# Side-chain requirements of a minibinder against a DUF402 protein

The target is a DUF402 domain-containing protein from Chloroflexota: MRQFTIIKRDAASQEQLRYSGVLHQQTAEYLCIDARFELADRDLGYIQLRQGDHFREWFYFGRWYNIFRVGDAQSGALKGWYCNITRPPRLGVQQIMADDLCLDLFVYPDGRALLLDEAEFAQLAISMNERAAARQAVAELRRMVARRQPPFDEISAAIRGRGGSPAPAH

The starting design is an 84-residue minibinder: MKTKEIKKIEEELDKLEEERESMSKKYEKIYQEYVEEFDEDDLEEVDEAYAEFYNLLSPFRSFVNNKIEILFELLEALEEEEEK

Predicted complex (target, then binder):
Amino acid sequence: MRQFTIIKRDAASQEQLRYSGVLHQQTAEYLCIDARFELADRDLGYIQLRQGDHFREWFYFGRWYNIFRVGDAQSGALKGWYCNITRPPRLGVQQIMADDLCLDLFVYPDGRALLLDEAEFAQLAISMNERAAARQAVAELRRMVARRQPPFDEISAAIRGRGGSPAPAH
Amino acid sequence: MKTKEIKKIEEELDKLEEERESMSKKYEKIYQEYVEEFDEDDLEEVDEAYAEFYNLLSPFRSFVNNKIEILFELLEALEEEEEK
Repeated sequence: MRQFTIIKRDAASQEQLRYSGVLHQQTAEYLCIDARFELADRDLGYIQLRQGDHFREWFYFGRWYNIFRVGDAQSGALKGWYCNITRPPRLGVQQIMADDLCLDLFVYPDGRALLLDEAEFAQLAISMNERAAARQAVAELRRMVARRQPPFDEISAAIRGRGGSPAPAH
Repeated sequence: MKTKEIKKIEEELDKLEEERESMSKKYEKIYQEYVEEFDEDDLEEVDEAYAEFYNLLSPFRSFVNNKIEILFELLEALEEEEEK
């Protein structure tokens, strides 16, 4: 069982949080880590977090986002996906680090998406190129959701949006 | 013609996505061949090689990903215009 340290930094590259997870998968495209929510139960409105909830976390090399699948502590049942907009991650020995840019996309089990913290993102002191990369990351995530691309392949079949264009089934 | 432009952009996207996939497969193979020269029990050396290899490639991956996303944004805009 291999442990990895996940290091979250802010947009000024100051360390905000670090935690441990267990390596699930190591590929050419991403590092995937299993972690548990270790804090007391929290209601964020769009998701209710319970102590022990399972976080499966994909850190994509060269991409401006990561994706956290959140599952129930006991059953593992899907609660949704929490997608952080970040600068591309950097690897260390059993370590992965990324600078968080405040902007987050929460994806419900039915595929609806909620963009979070736009006001805070607007106030960040980052370059116009970085702002463009962050917005492009959100657009890529929305496209992945619409197409039910992994790890969003668990989205329920009852999605009204059906890929954003007319489907023959209508 | 919007239809001709859309098809041309879709072809360029297909090429870039194929190149990205081919790049990833090539790099995975190079990494696996490199790691085979280490003692299986020396995990620190393997982890150092993994980190060094993918950190070095990160700027190139970002550049390719950015090109793909720009083309998707252009495609989406052109498809929206065509439907009007």

The site has two sides. On one, target loops carrying R2, T27 to E29, F61 to W64, V93 and Q94 adjoin strand residues such as Q26 and L91. On the other lies a helical stretch of the target, from A132 to R147. The binder lays its second helix across both sides, and its first helix adds contacts alongside. All structures and outcomes described here are computational predictions, and none comes from an assay.

## The second helix across the site

The first mutant carries Y54H, replacing a binder tyrosine that rests against target A28 and F61. Predicted binding is essentially unchanged, and the starting design remains the current lead. The histidine keeps both contacts and adds target L91, while polar contacts elsewhere are both gained and lost. A smaller aromatic ring appears adequate here.

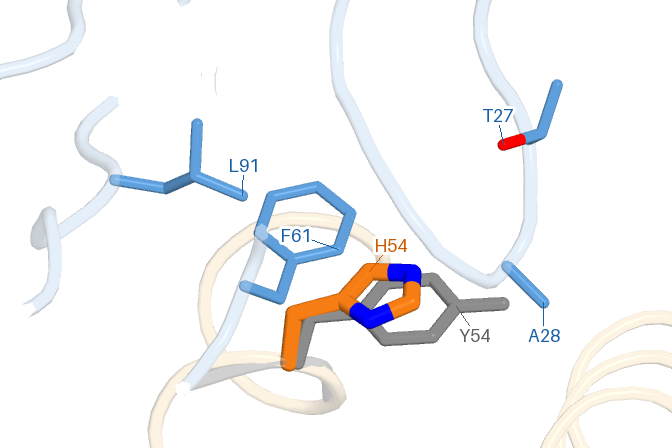
Y54H beside target T27, A28, F61 and L91, with the old side chain gray, the new one orange and target residues blue. Only one of the repeated predictions is pictured each time, with dashes for its possible hydrogen bonds; the description keeps to bonds found in a majority of the models.

N65Q lengthens a binder amide that hydrogen-bonds to the backbone of target G62. The mutant outperforms the starting design in silico and becomes the current lead. The glutamine bonds to target E140 instead, and the pose shifts, bringing binder E10, L13 and D14 into contact with target R143. Polar contacts with target E29 are lost, as is the packing of binder N55 against target L91. Closer engagement of the target helix probably outweighs these losses.

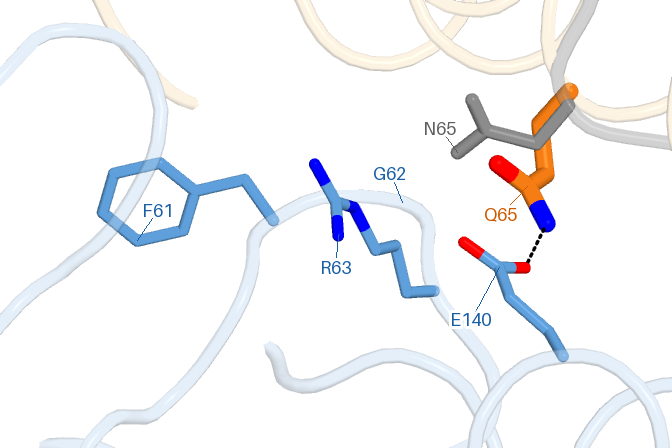
N65Q with target F61, G62, R63 and E140.

Binder D47 forms a salt bridge with target R2 and lies against target Q94; D47N removes its charge while keeping its shape. Predicted binding is far weaker, and the mutant cannot be placed reliably on the target. Because the two side chains are so similar in size, the likely cause is the loss of the charge pairing.

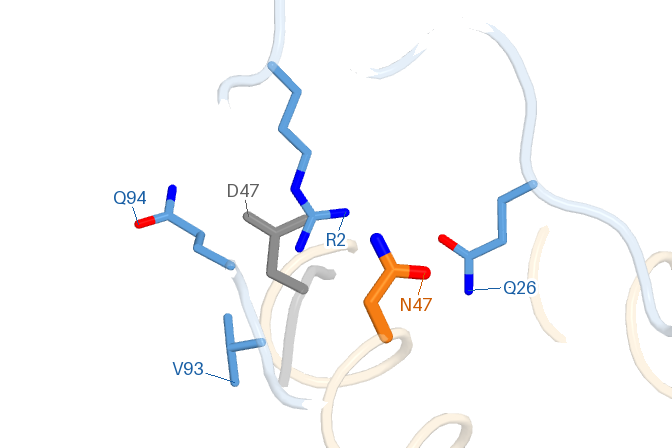
D47N with target R2, Q26, V93 and Q94.

E69I replaces a binder glutamate whose contact in the current lead is a hydrogen bond from its own backbone to target Q136. The mutation is computed to be favorable and is carried forward with N65Q. The isoleucine settles against target A133 and Q136, and binder E73 and E76 now also reach that glutamine. A nonpolar side chain plausibly suits the small alanine surface better than a carboxylate, which is costly to remove from water.

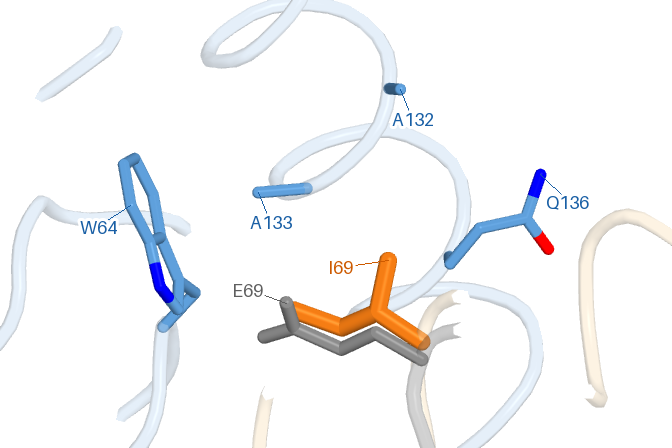
E69I with target W64, A132, A133 and Q136.

## Around target R143 and the central loop

L13G removes a first-helix side chain of the binder that leans on target R143. The result is a far poorer predicted binder than the current lead. Glycine makes no stable contact, and neighboring binder D14 loses its salt bridges to target R143 and R147, although binder S62 gains contacts with target G62 and W64. Lost packing and the low helix propensity of glycine may both contribute.

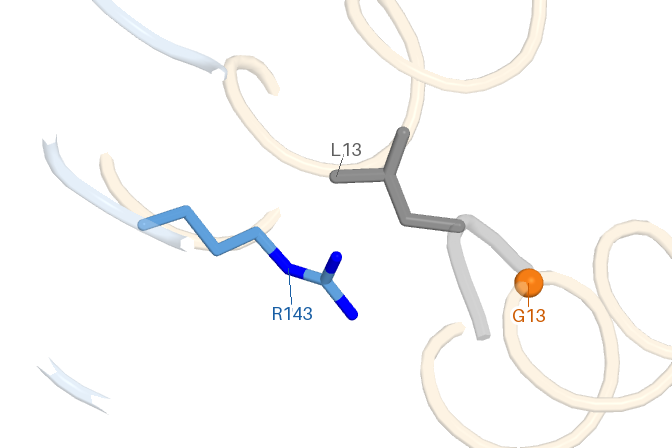
L13G with target R143.

Binder R61 hydrogen-bonds to the backbone of target A28 and lies along target F61 and G62. Shortened by R61S, the design underperforms in silico by a wide margin. The serine only grazes the latter two residues and loses the hydrogen bond, suggesting that this position needs the reach of arginine to span the two target loops.

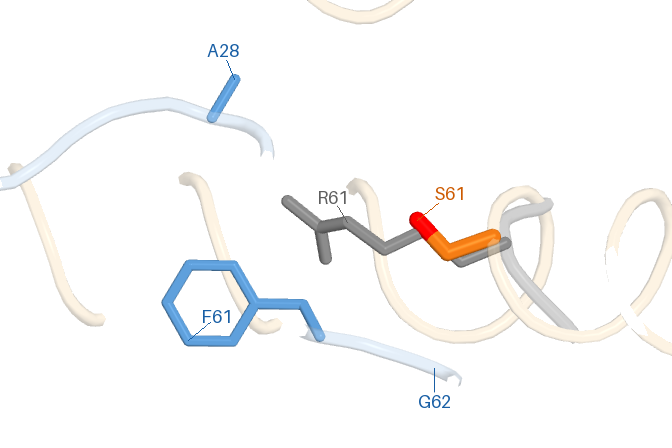
R61S with target A28, F61 and G62.

R20W replaces a binder arginine that pairs with target E140 and touches target R63, a residue of like charge. The mutation is computed to be highly unfavorable, and no dependable binding pose emerges. Any relief of repulsion is presumably outweighed by the missing salt bridge or by the difficulty of fitting a rigid indole.

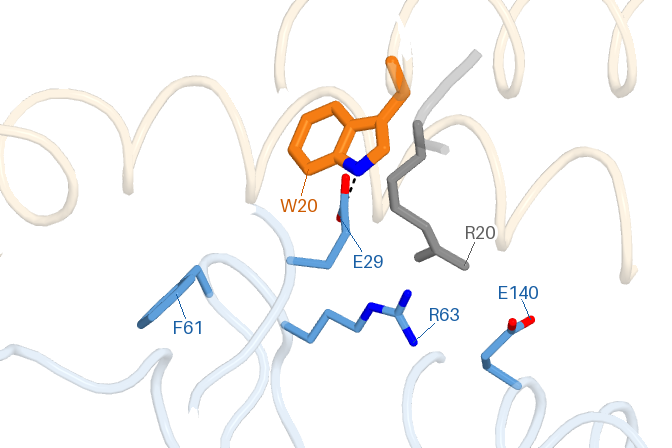
R20W with target E29, F61, R63 and E140.

Y54R returns to the binder tyrosine, which in the current lead contacts target F61. Predicted binding is weaker. The arginine touches both F61 and L91 of the target, so the contacts alone do not explain the decline. Since histidine is tolerated in the starting design, this hydrophobic patch may prefer a ring to a flexible, charged chain.

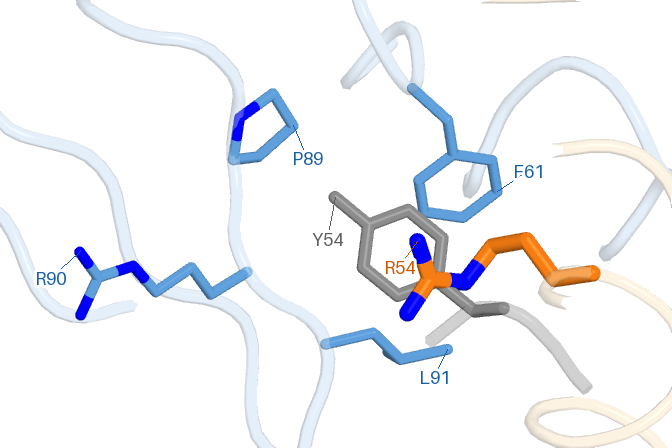
Y54R with target F61, P89, R90 and L91.

## The end of the second helix

Binder E76 makes a salt bridge to target R135 and a hydrogen bond to target Q136. With E76P, the mutant greatly underperforms the current lead in silico. Proline holds no lasting contact with the target, and nearby interactions rearrange: binder Q65 switches from target E140 to Q136, and binder E73 loses its packing. Proline probably distorts the helix as well as removing the charge, and this mutant cannot separate the two effects.

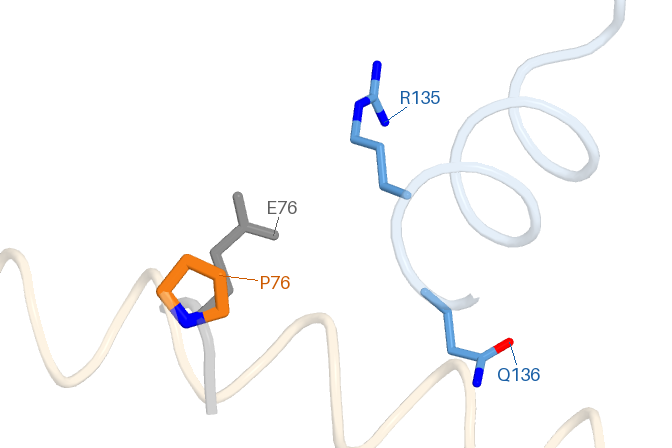
E76P with target R135 and Q136.

E73D takes one methylene from a binder glutamate that sits against target Q136. This mutant is a poorer predicted binder. The aspartate leaves that partner and merely brushes target R135. With the charge conserved, side-chain length or the weaker helix preference of aspartate is the likely explanation.

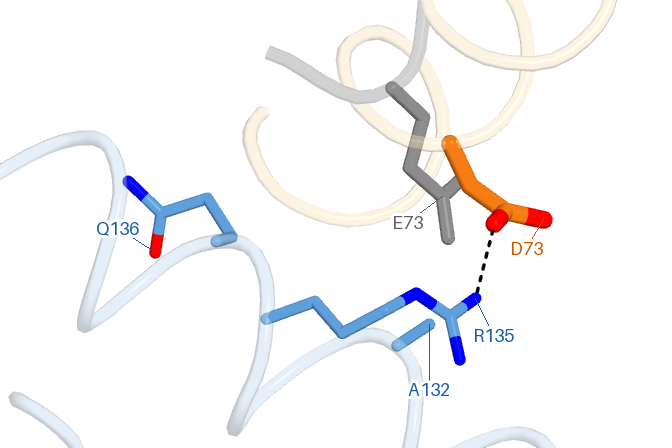
E73D with target A132, R135 and Q136.

## The face of the first helix

S24I puts a branched hydrophobic residue in place of the binder serine that touches target E29. Predicted binding is much weaker, and the position of the binder becomes uncertain. A plausible reading is that isoleucine is too bulky or too nonpolar to sit so near an acidic loop residue.

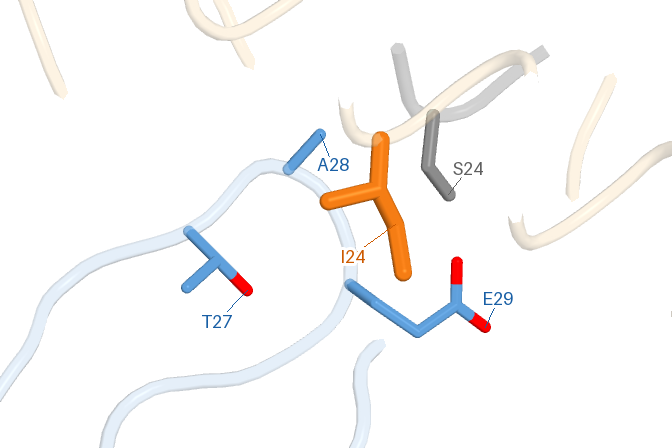
S24I with target T27, A28 and E29.

L13D introduces a negative charge where the binder leucine meets target R143. It is computed to be strongly unfavorable. No trustworthy pose results, so there is no evidence of the salt bridge that opposite charges might suggest. Together with L13G, this implies that leucine serves through nonpolar packing or helix stability, both of which glycine and aspartate supply poorly.

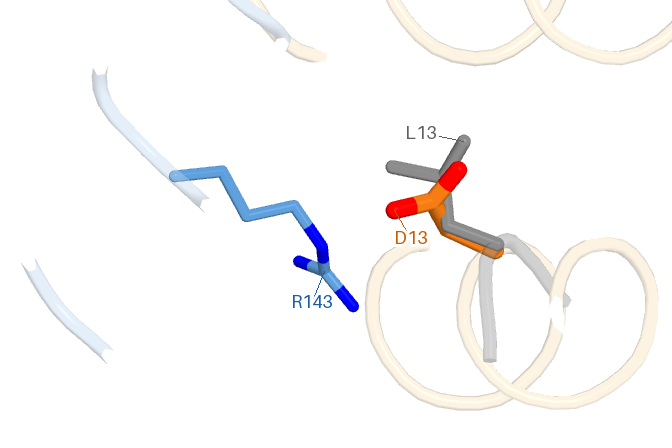
L13D, laid onto the earlier design's pose, with target R143.

S24V places a smaller branched residue at the binder's contact with target E29. The mutant is a much poorer predicted binder, again without a well-defined pose. Valine and isoleucine both branch at the beta carbon and lack a hydroxyl, so either crowding or lost polarity could account for both results.

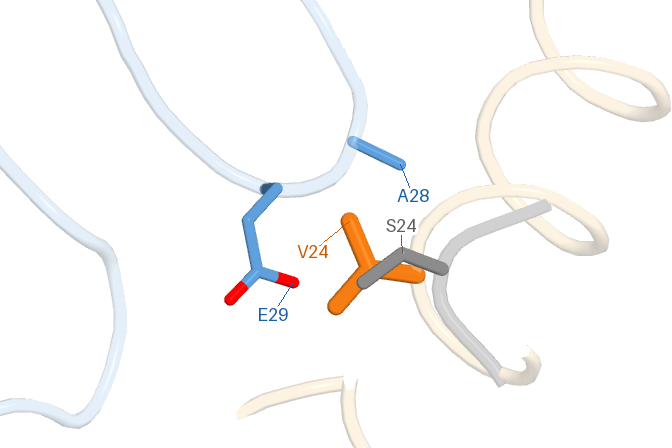
S24V, laid onto the earlier design's pose, with target A28 and E29.

## Along the target helix

I69V trims one carbon from the binder isoleucine lying against target A133 and Q136. The mutant underperforms the current lead in silico. Valine retains both partners, so the contacts offer no direct explanation; it may simply fill the space less completely.

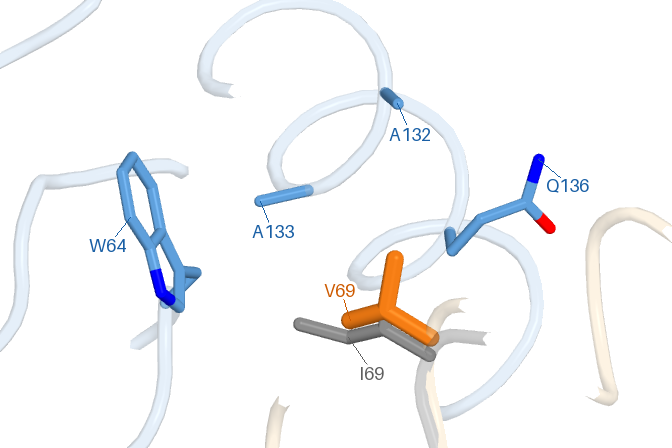
I69V with target W64, A132, A133 and Q136.

E17Y exchanges a binder glutamate, salt-bridged to target R143, for an uncharged aromatic residue. Predicted binding is far stronger, and the mutant becomes the current lead. The tyrosine lies across target E140 and R143 and hydrogen-bonds to target Q136. Binder L13 loses its contact with target R143, and binder Q65 and F72 lose theirs with target E140, while across the site binder D47 and Y50 gain hydrogen bonds to target Q26 and the Y30 backbone, respectively. The ring probably exploits the aliphatic stems of the charged side chains, with its hydroxyl supplying a polar anchor.

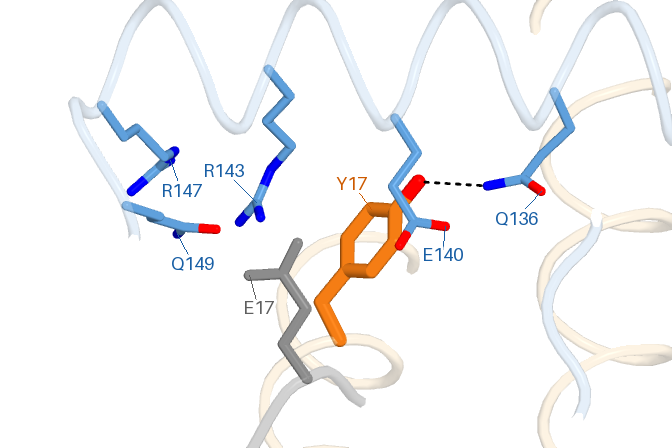
E17Y with target Q136, E140, R143, R147 and Q149.

## The interface as a whole

The best design carries E17Y/N65Q/E69I. It is a far better predicted binder than the starting design, and its interface is modelled with confidence.

Its sequence is: MKTKEIKKIEEELDKLYEERESMSKKYEKIYQEYVEEFDEDDLEEVDEAYAEFYNLLSPFRSFVQNKIIILFELLEALEEEEEK

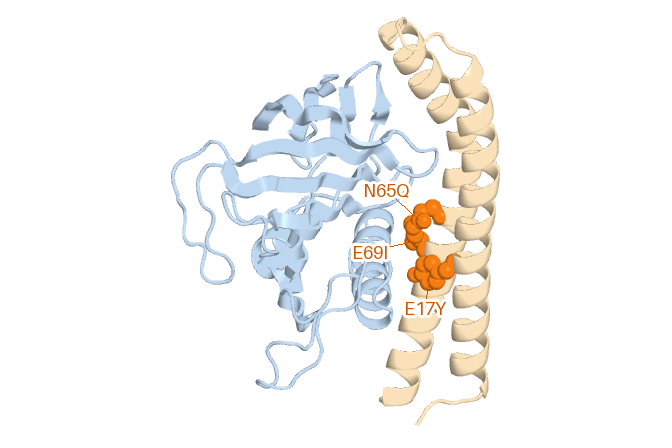
The final complex, with the target pale blue, the binder pale orange and the side chains changed by E17Y/N65Q/E69I as orange spheres.

Against the target helix, the predictions favor packing combined with neutral hydrogen bonds: tyrosine at binder position 17, glutamine at 65, and isoleucine rather than valine or glutamate at 69. All three contact target Q136 in the final design. Around them, the predictions favor keeping binder R20 and E76, which pair with target E140 and R135, along with the full-length glutamate at 73 and the leucine at 13, although that leucine is tested only before E17Y displaces its contact.

On the loop side, they favor an acid at binder position 47 for target R2, a long arginine at 61, an aromatic ring at 54 and a small serine at 24. Binder Y50 also makes extensive contacts there but is untested. The predictions argue against branched hydrophobic residues at 24, tryptophan at 20, shortening side chains that must reach the target, and placing glycine or proline at the helical contact positions tested.